The binder covers a mostly helical surface of a sulfotransferase domain-containing protein from Cyanophyceae, where aromatic and aliphatic side chains lie among charged ones. Every structure and binding outcome described here comes from computation rather than experiment.

Target sequence: MVDSQNARWGHLGIYAKYLRAEMALYDEIMAMNEDIRLISDYCGISARETQRAKDYAFGSGVSQYEFWPSIDMAKAWLRMARGQGTAIDRVFLEHEILESDLVINQGMNQPSAHEIAQAQYGWSVLLRQGNQ

Starting minibinder, 78 residues: MEEVVKEVVRELERKGFSKEEIENFEGLAEEAYELFLENNNDEDKVIRLVKEKVRDSDDPDWYFMYLAKFVRKLAQSQ

Co-folded model of the target and the binder:
């Protein structure tokens, strides 16, 4: 049942064995039916942009841009879906919305889009600084 | 060790990581290298130790991705 979902992780190669729990969380997120509505309502962001960010970060974007699964990103998504998102979680969502817009809608290469999104919405830097 | 770090840093630059993100990675790479030497150059064991270290320190998960690649490159450069 999950073979097509596991196929999207082929770029992990030998590293997949270290990331099984994270991969399962992404499968759980992609199976959710109400998260787009809940996050959109909670954050005040359109359902279309929320769906694009979800598909980009957790869905088809994973294999297309060879993303590795992140428990930090998965947890942020799940908190927002419960109405318990933090300000830092909001920065994560804004980062993915901007990056996916630059890549998908404007045709920018993914590394350049990430650099722009990170400059405006430096989620990973905030996580490290907040956890020191 | 410096040539391996430079290879991974070049990849981080191509992927659009910031200067601050790369500097943090370099510090973690030094720690990973020490673990590699302490554990008889055992790639699999060190990758597992590095994952736990990143998780325990609350560092962002993407550091593990590039640290795992770093450890593998160390093992291959033997």
């Amino acid at each position: 049942m999950v073979d097509s979902q596991n196929a999207r992780w082929g770029h992990l190669g030998i590293y997949a064995k270290y990331l099984r729990a994270e991969m399962a969380l992404y499968d759980e997120i992609m199976a959710m039916n109400e998260d787009i509505r809940l996050i959109s309502d909670y954050c005040g962001i359109s359902a279309r942009e929320t769906q694009r960010a979800k598909d980009y970060a957790f869905g088809s974007g994973v294999s297309q841009y060879e993303f590795w699964p992140s428990i930090d990103m998965a947890k942020a998504w799940l908190r927002m879906a419960r109405g318990q998102g933090t300000a830092i979680d909001r920065v994560f969502l804004e980062h993915e919305i901007l990056e996916s817009d630059l890549v998908i809608n404007q045709g920018m290469n993914q590394p350049s889009a990430h650099e722009i999104a990170q400059a405006q919405y430096g989620w990973s830097v905030l996580l490290r600084q907040g956890n020191q | 060790m410096e040539e391996v770090v430079k290879e991974v840093v070049r990849e981080l630059e191509r992927k659009g990581f910031s200067k601050e993100e790369i500097e943090n990675f370099e510090g973690l790479a030094e720690e990973a290298y020490e673990l590699f030497l302490e554990n008889n150059n055992d790639e699999d064991k060190v990758i597992r130790l590095v994952k736990e270290k990143v998780r325990d320190s609350d560092d962002p998960d993407w550091y593990f991705m590039y640290l795992a690649k770093f450890v593998r490159k160390l093992a291959q450069s033997q």

At the start, binder helix 3 meets target K17, Y18 and E22, while helix 4 lies across target I14, Y15, Y18, L19 and W68. The loop between these helices reaches target R128. Each candidate adds swaps to the incumbent, the best design so far.

## Candidate 1: G16P, K51I, D58Q

Predicted affinity after G16P, K51I and D58Q is greatly reduced. In helix 3, binder K51 forms a salt bridge with target E22 and a hydrogen bond to the backbone of target Y18, and isoleucine can make neither. In the binder's loops, G16 grazes the target and D58 rests on target N131. The candidate cannot be placed reliably, so blaming the lost lysine is an inference. The starting design stays.

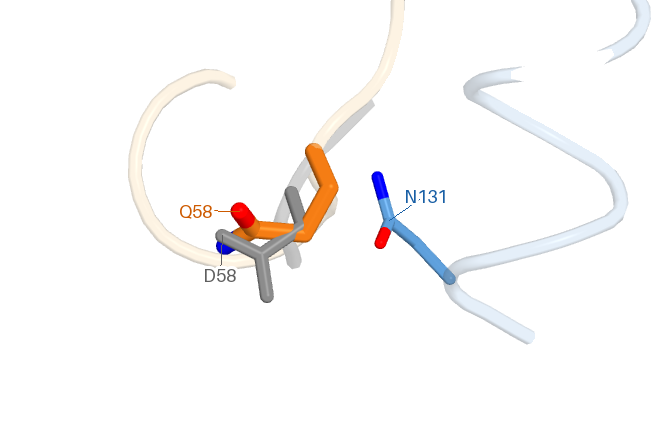
D58Q near target N131, with the candidate laid onto the earlier pose (old side chain gray, new one orange, target blue). Dashes in these pictures mark polar contacts in a single prediction; the discussion ignores those that don't recur across predictions.

## Candidate 2: E21D, G27R

E21D and G27R, both in helix 2, are predicted to stabilize the complex. The local contacts do not explain this: binder position 21 gives up hydrogen bonds to target Q118 and S124 and sits near the like charge of target E115, while R27 makes no lasting contact.

The benefit may come from a shift in pose. Binder D58 now engages target S124 and V125, binder D59 hydrogen-bonds to target H114, and binder D61 escapes the negative charge of target D72. Both swaps carry forward.

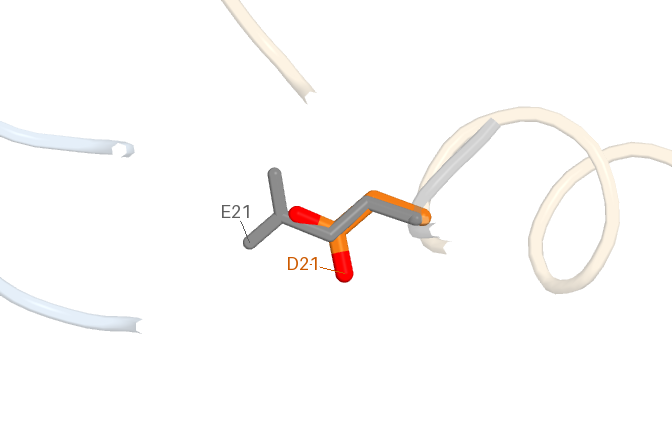
E21D, with the old binder laid onto the new pose and no target residue close enough to draw.

## Candidate 3: E20S, K51H, F64I

E20S, K51H and F64I render the binder far less potent in predicted binding, and no reliable pose emerges. Serine removes a helix 2 charge near target E115, which should be harmless. Histidine, however, is shorter than lysine and mostly neutral, making it a poor partner for target E22. Isoleucine lacks the ring that binder F64, in helix 4, lays against target L19 and W68. Either loss could be responsible, and the incumbent stays.

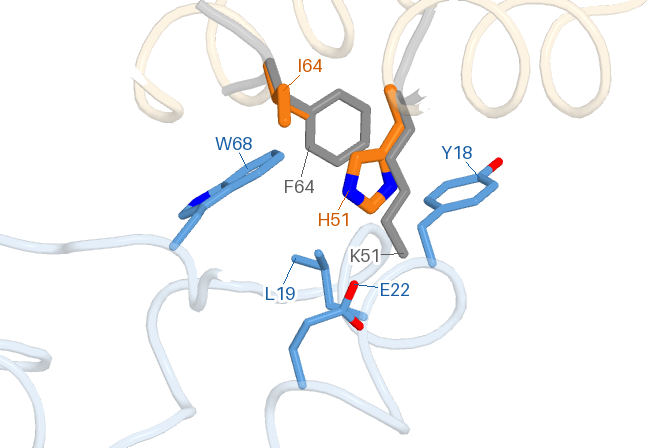
K51H and F64I near target Y18, L19, E22 and W68, with the candidate laid onto the earlier pose.

## Candidate 4: K15I, E20D, D59E

Modelled binding after K15I, E20D and D59E is worse than that of the incumbent. Binder position 15, in helix 1, loses its salt bridge to target E66. In the loop, the longer E59 drops the hydrogen bond to target H114 and, like binder D20, only brushes target R128. The pose shifts, pairing binder D21 with R128 but separating binder F64 from target W68. The trade appears unfavorable, and the swaps are dropped.

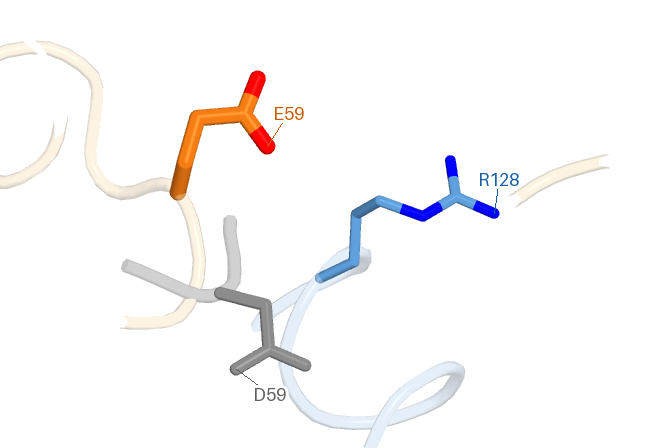
D59E near target R128, with the old binder laid onto the new pose.

## Candidate 5: D44V, R48W

The prediction for D44V and R48W places the candidate far below the incumbent, with no dependable pose. Both original helix 3 residues lean on target Y18. Binder D44 also hydrogen-bonds to that tyrosine and forms a salt bridge with target K17. Valine supplies neither polar interaction, and tryptophan may crowd the site, though their effects cannot be separated. Neither is kept.

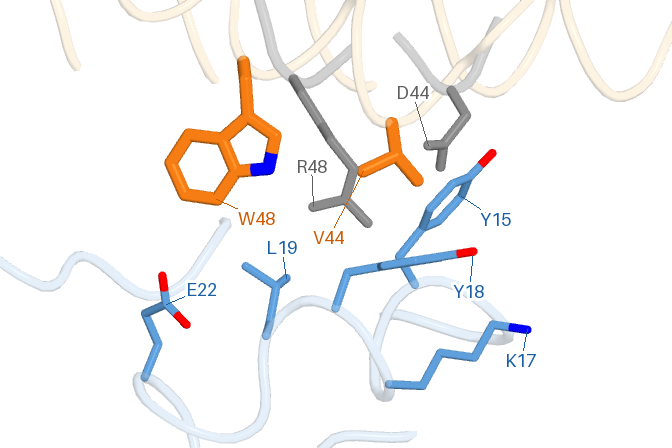
D44V and R48W with target Y15, K17, Y18, L19 and E22.

## Candidate 6: D59E, R72Y

For D59E and R72Y, computed binding is much lower. The new tyrosine in helix 4 lies against target I14 and Y15, as the arginine does, but binder E59 again loses target H114. The pose shifts, giving binder E20 and D21 salt bridges to target R128 while binder D58 leaves target S124 and V125. The resemblance to candidate 4 suggests that one extra methylene at position 59 unsettles the loop. The incumbent stands.

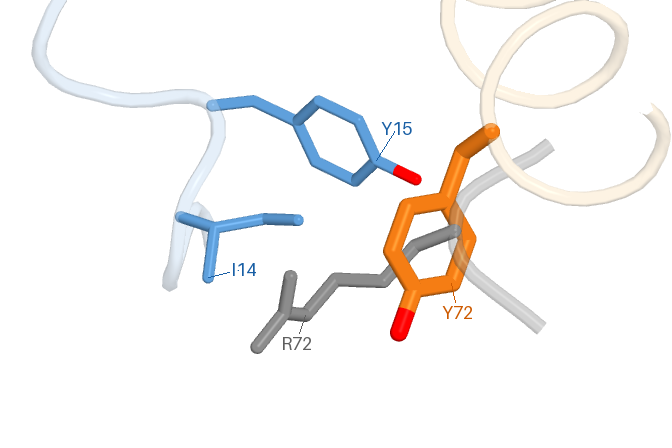
R72Y with target I14 and Y15.

## Candidate 7: S18P, I47L, D59N

Expected affinity after S18P, I47L and D59N is sharply reduced. Binder loop position 18 remains at the fringe of the interface, and L47 in helix 3 touches target Y15 as well as Y18. Binder N59, although similar in size to aspartate, loses the hydrogen bond to target H114. This hints that the charge matters too, but proline could also strain its own loop. All three swaps are discarded.

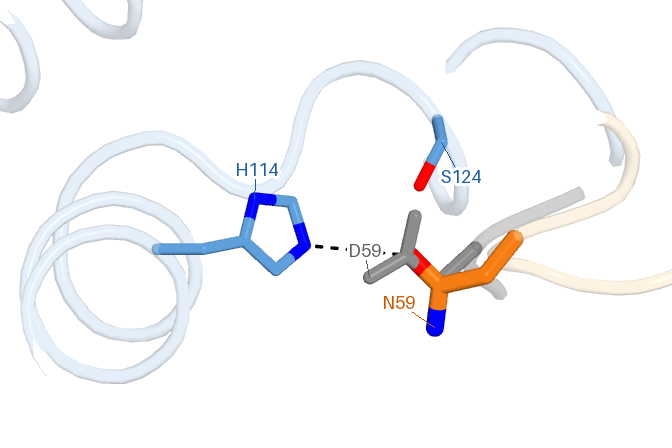
D59N with target H114 and S124.

## Candidate 8: E20M, R48K, A68V

E20M, R48K and A68V destabilize the modelled complex. Methionine removes a like charge near target E115 without gaining a stable contact, and binder K48 loses the arginine's packing against target Y18. In helix 4, V68 still meets target Y15 and W68, but neighboring binder K69 comes off Y15. The branched valine may be too bulky for this aromatic patch. The incumbent is retained.

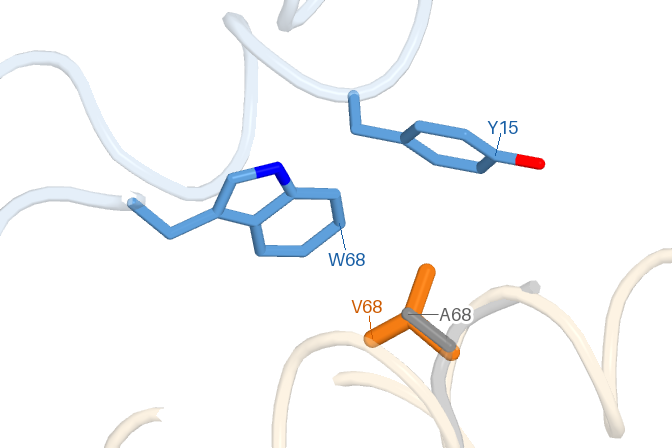
A68V with target Y15 and W68.

## Candidate 9: D56V, D61K

D56V and D61K are predicted to make the binder less potent at binding. In the loop, V56 lies against target L127 and R128 in place of a backbone hydrogen bond to R128. In helix 4, where D61 only skims the surface, K61 forms salt bridges with target E96 and E99 and contacts target F67, W68 and M73. These gains do not explain the result, although partly burying a charge can be costly. Neither swap carries forward.

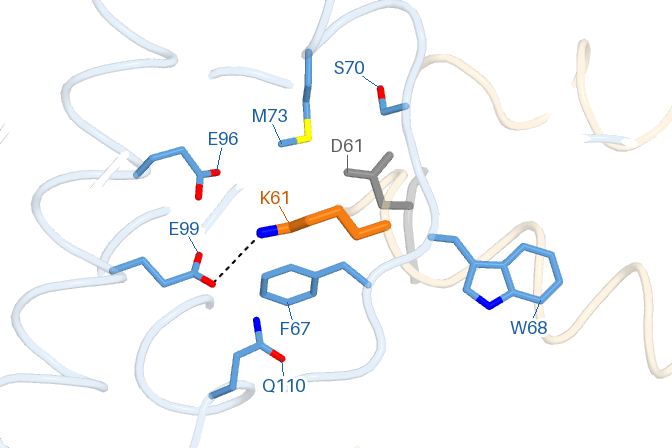
D61K with target F67, W68, S70, M73, E96, E99 and Q110.

## Candidate 10: D44A, I47V, D58L

Predicted binding after D44A, I47V and D58L is far worse than that of the incumbent, and the candidate has no trustworthy placement. Alanine removes the carboxylate that serves target K17 and Y18, and valine offers Y18 less surface. Leucine cannot keep the salt bridge between binder D58 and target R128. As in candidate 5, losing D44 is a plausible cause, though not an isolated one. The swaps are dropped.

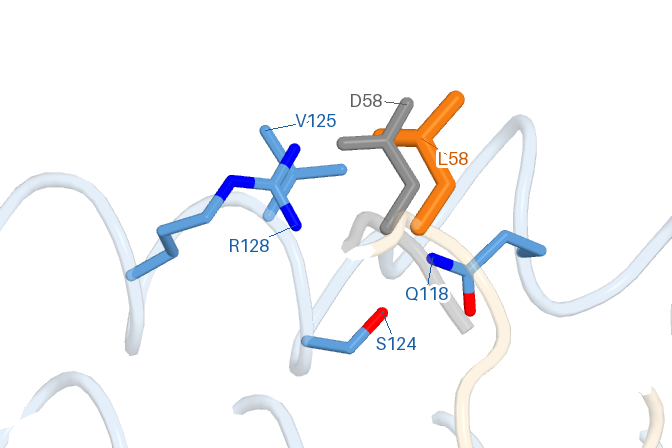
D58L with target Q118, S124, V125 and R128.

## Candidate 11: F17Y, D61S, R72H

The calculation places F17Y, D61S and R72H above the incumbent. Binder S61 replaces a glancing contact with a hydrogen bond to the backbone of target P69, and a small neutral side chain may suit this spot near acidic target residues. Binder H72 preserves the packing against target I14 and Y15, while loop position 17 loses its hold on target P111. The three swaps share the credit and all carry forward.

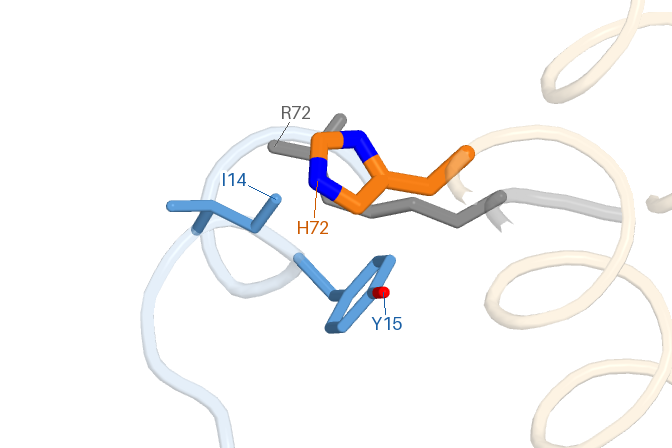
R72H with target I14 and Y15.

## Candidate 12: R55A, S61D, H72R

For R55A, S61D and H72R, modelled binding is lower. Alanine in helix 3 gives up a salt bridge to target D72, though its backbone bonds to target R128. The other two swaps restore starting residues: binder D61 bonds to target S70 instead of P69, and binder R72 still covers target I14 and Y15. The cost may lie in the lost salt bridge, the reversions or both. The incumbent stays.

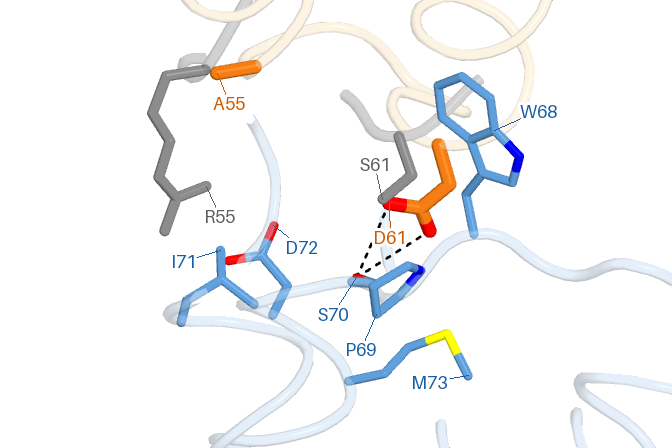
S61D and R55A with target W68, P69, S70, I71, D72 and M73.

## Candidate 13: S57L, D58P

Computed affinity after S57L and D58P is improved. In the binder loop, P58 replaces a backbone hydrogen bond to target S124 with packing against S124, V125 and R128. The backbones of binder R55, D56 and L57 all gain hydrogen bonds to target R128. Proline restricts backbone motion, so the pair may hold the loop in a shape that presents its carbonyls to the arginine. Both swaps are kept.

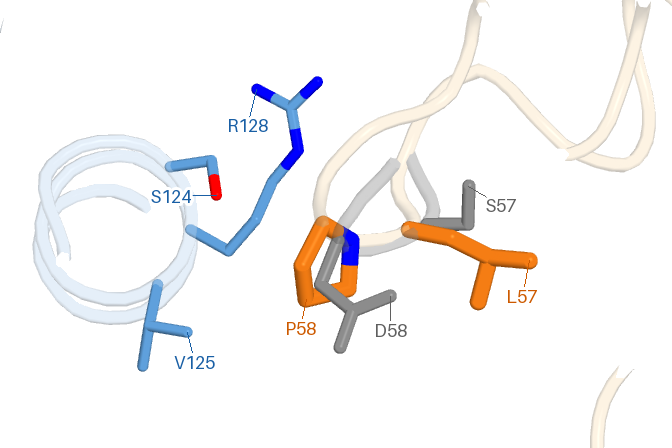
D58P and S57L with target S124, V125 and R128.

## Candidate 14: K15L, L49A, M65K

K15L, L49A and M65K are expected to destabilize the complex. Binder position 15 loses a backbone hydrogen bond to target N109, while K65 in helix 4 keeps methionine's contact with target W68. Binder L49 has no regular target contact, but shrinking it may loosen the packing of helix 3 within the fold. The pose shifts, and binder R55 and D56 release target R128. The incumbent is unchanged.

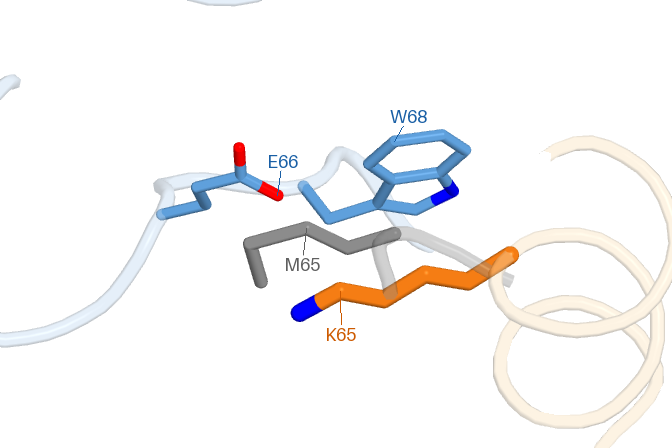
M65K with target E66 and W68.

## Candidate 15: D21T, P60S, M65K

D21T, P60S and M65K render the binder more potent in predicted binding. Binder K65 rests on target W68 and now hydrogen-bonds to the backbone of target E66, a good use of a long aliphatic chain with a polar tip. Binder T21 and S60 make only slight contact, but binder S18 gains a hydrogen bond to target E115, perhaps helped by removal of the nearby aspartate.

All three swaps carry forward. Because M65K also appears in candidate 14, the accompanying swaps probably account for the opposite outcomes.

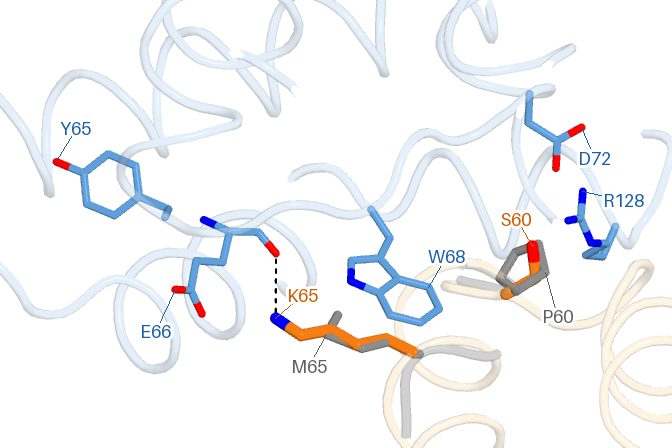
M65K and P60S with target Y65, E66, W68, D72 and R128.

## Candidate 16: D56W, P58E, H72M

Modelled binding after D56W, P58E and H72M is much worse than that of the incumbent. Binder W56 adds packing against target R128 and N131, and binder M72 stays on target I14 and Y15. Binder E58 bonds to target Q118 but lacks proline's contacts with target S124 and R128. Losing the ring's fit and rigidity is a possible cause, although the contacts alone do not explain so large a drop. None of the swaps is kept.

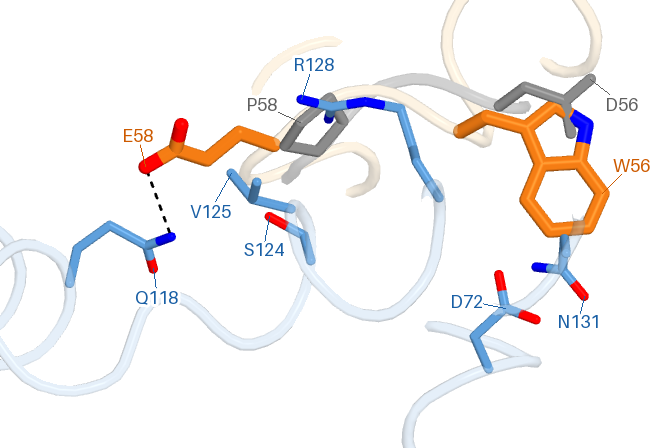
P58E and D56W with target D72, Q118, S124, V125, R128 and N131.

## The final design

Candidate 15 is the best overall, with a confidently modelled interface and far better predicted binding than the start. It carries F17Y, E21T (by way of E21D), G27R, S57L, D58P, P60S, D61S, M65K and R72H.

Final sequence: MEEVVKEVVRELERKGYSKETIENFERLAEEAYELFLENNNDEDKVIRLVKEKVRDLPDSSWYFKYLAKFVHKLAQSQ

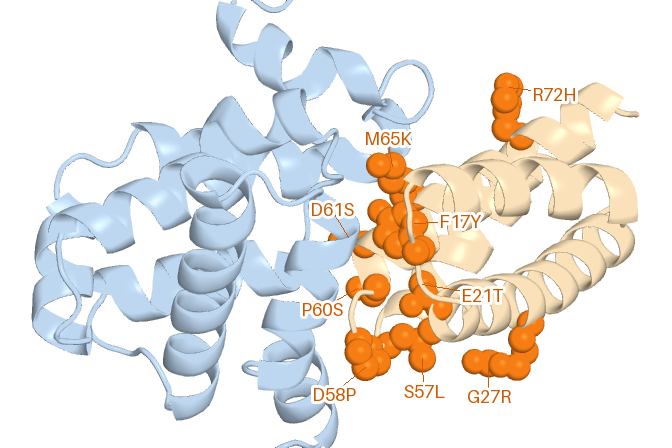
The whole final complex, with the target pale blue, the binder pale orange and side chains that differ from the start as orange spheres.

## What the target wants

Because every candidate combines swaps, preferences at single positions are inferences. On binder helix 3, the predictions favor aspartate at 44 and lysine at 51 to complement target K17 and E22, with I47 and R48 against target Y18. Every candidate that replaces D44 or K51 lacks a reliable pose.

On helix 4, they favor an aromatic F64 and a small A68 against the patch formed by target Y15, Y18, L19 and W68. A small neutral residue suits binder position 61, and lysine at 65 can both pack and hydrogen-bond. Histidine is retained at binder position 72, although every side chain tried there reaches target I14 and Y15.

In the connecting loop, they favor proline at 58, a backbone that bonds to target R128, and aspartate at 59 for target H114. They argue against even conservative replacements of D59, against exchanging the paired charges of helix 3 for hydrophobic groups, and against adding bulk or charge simply to gain more contacts.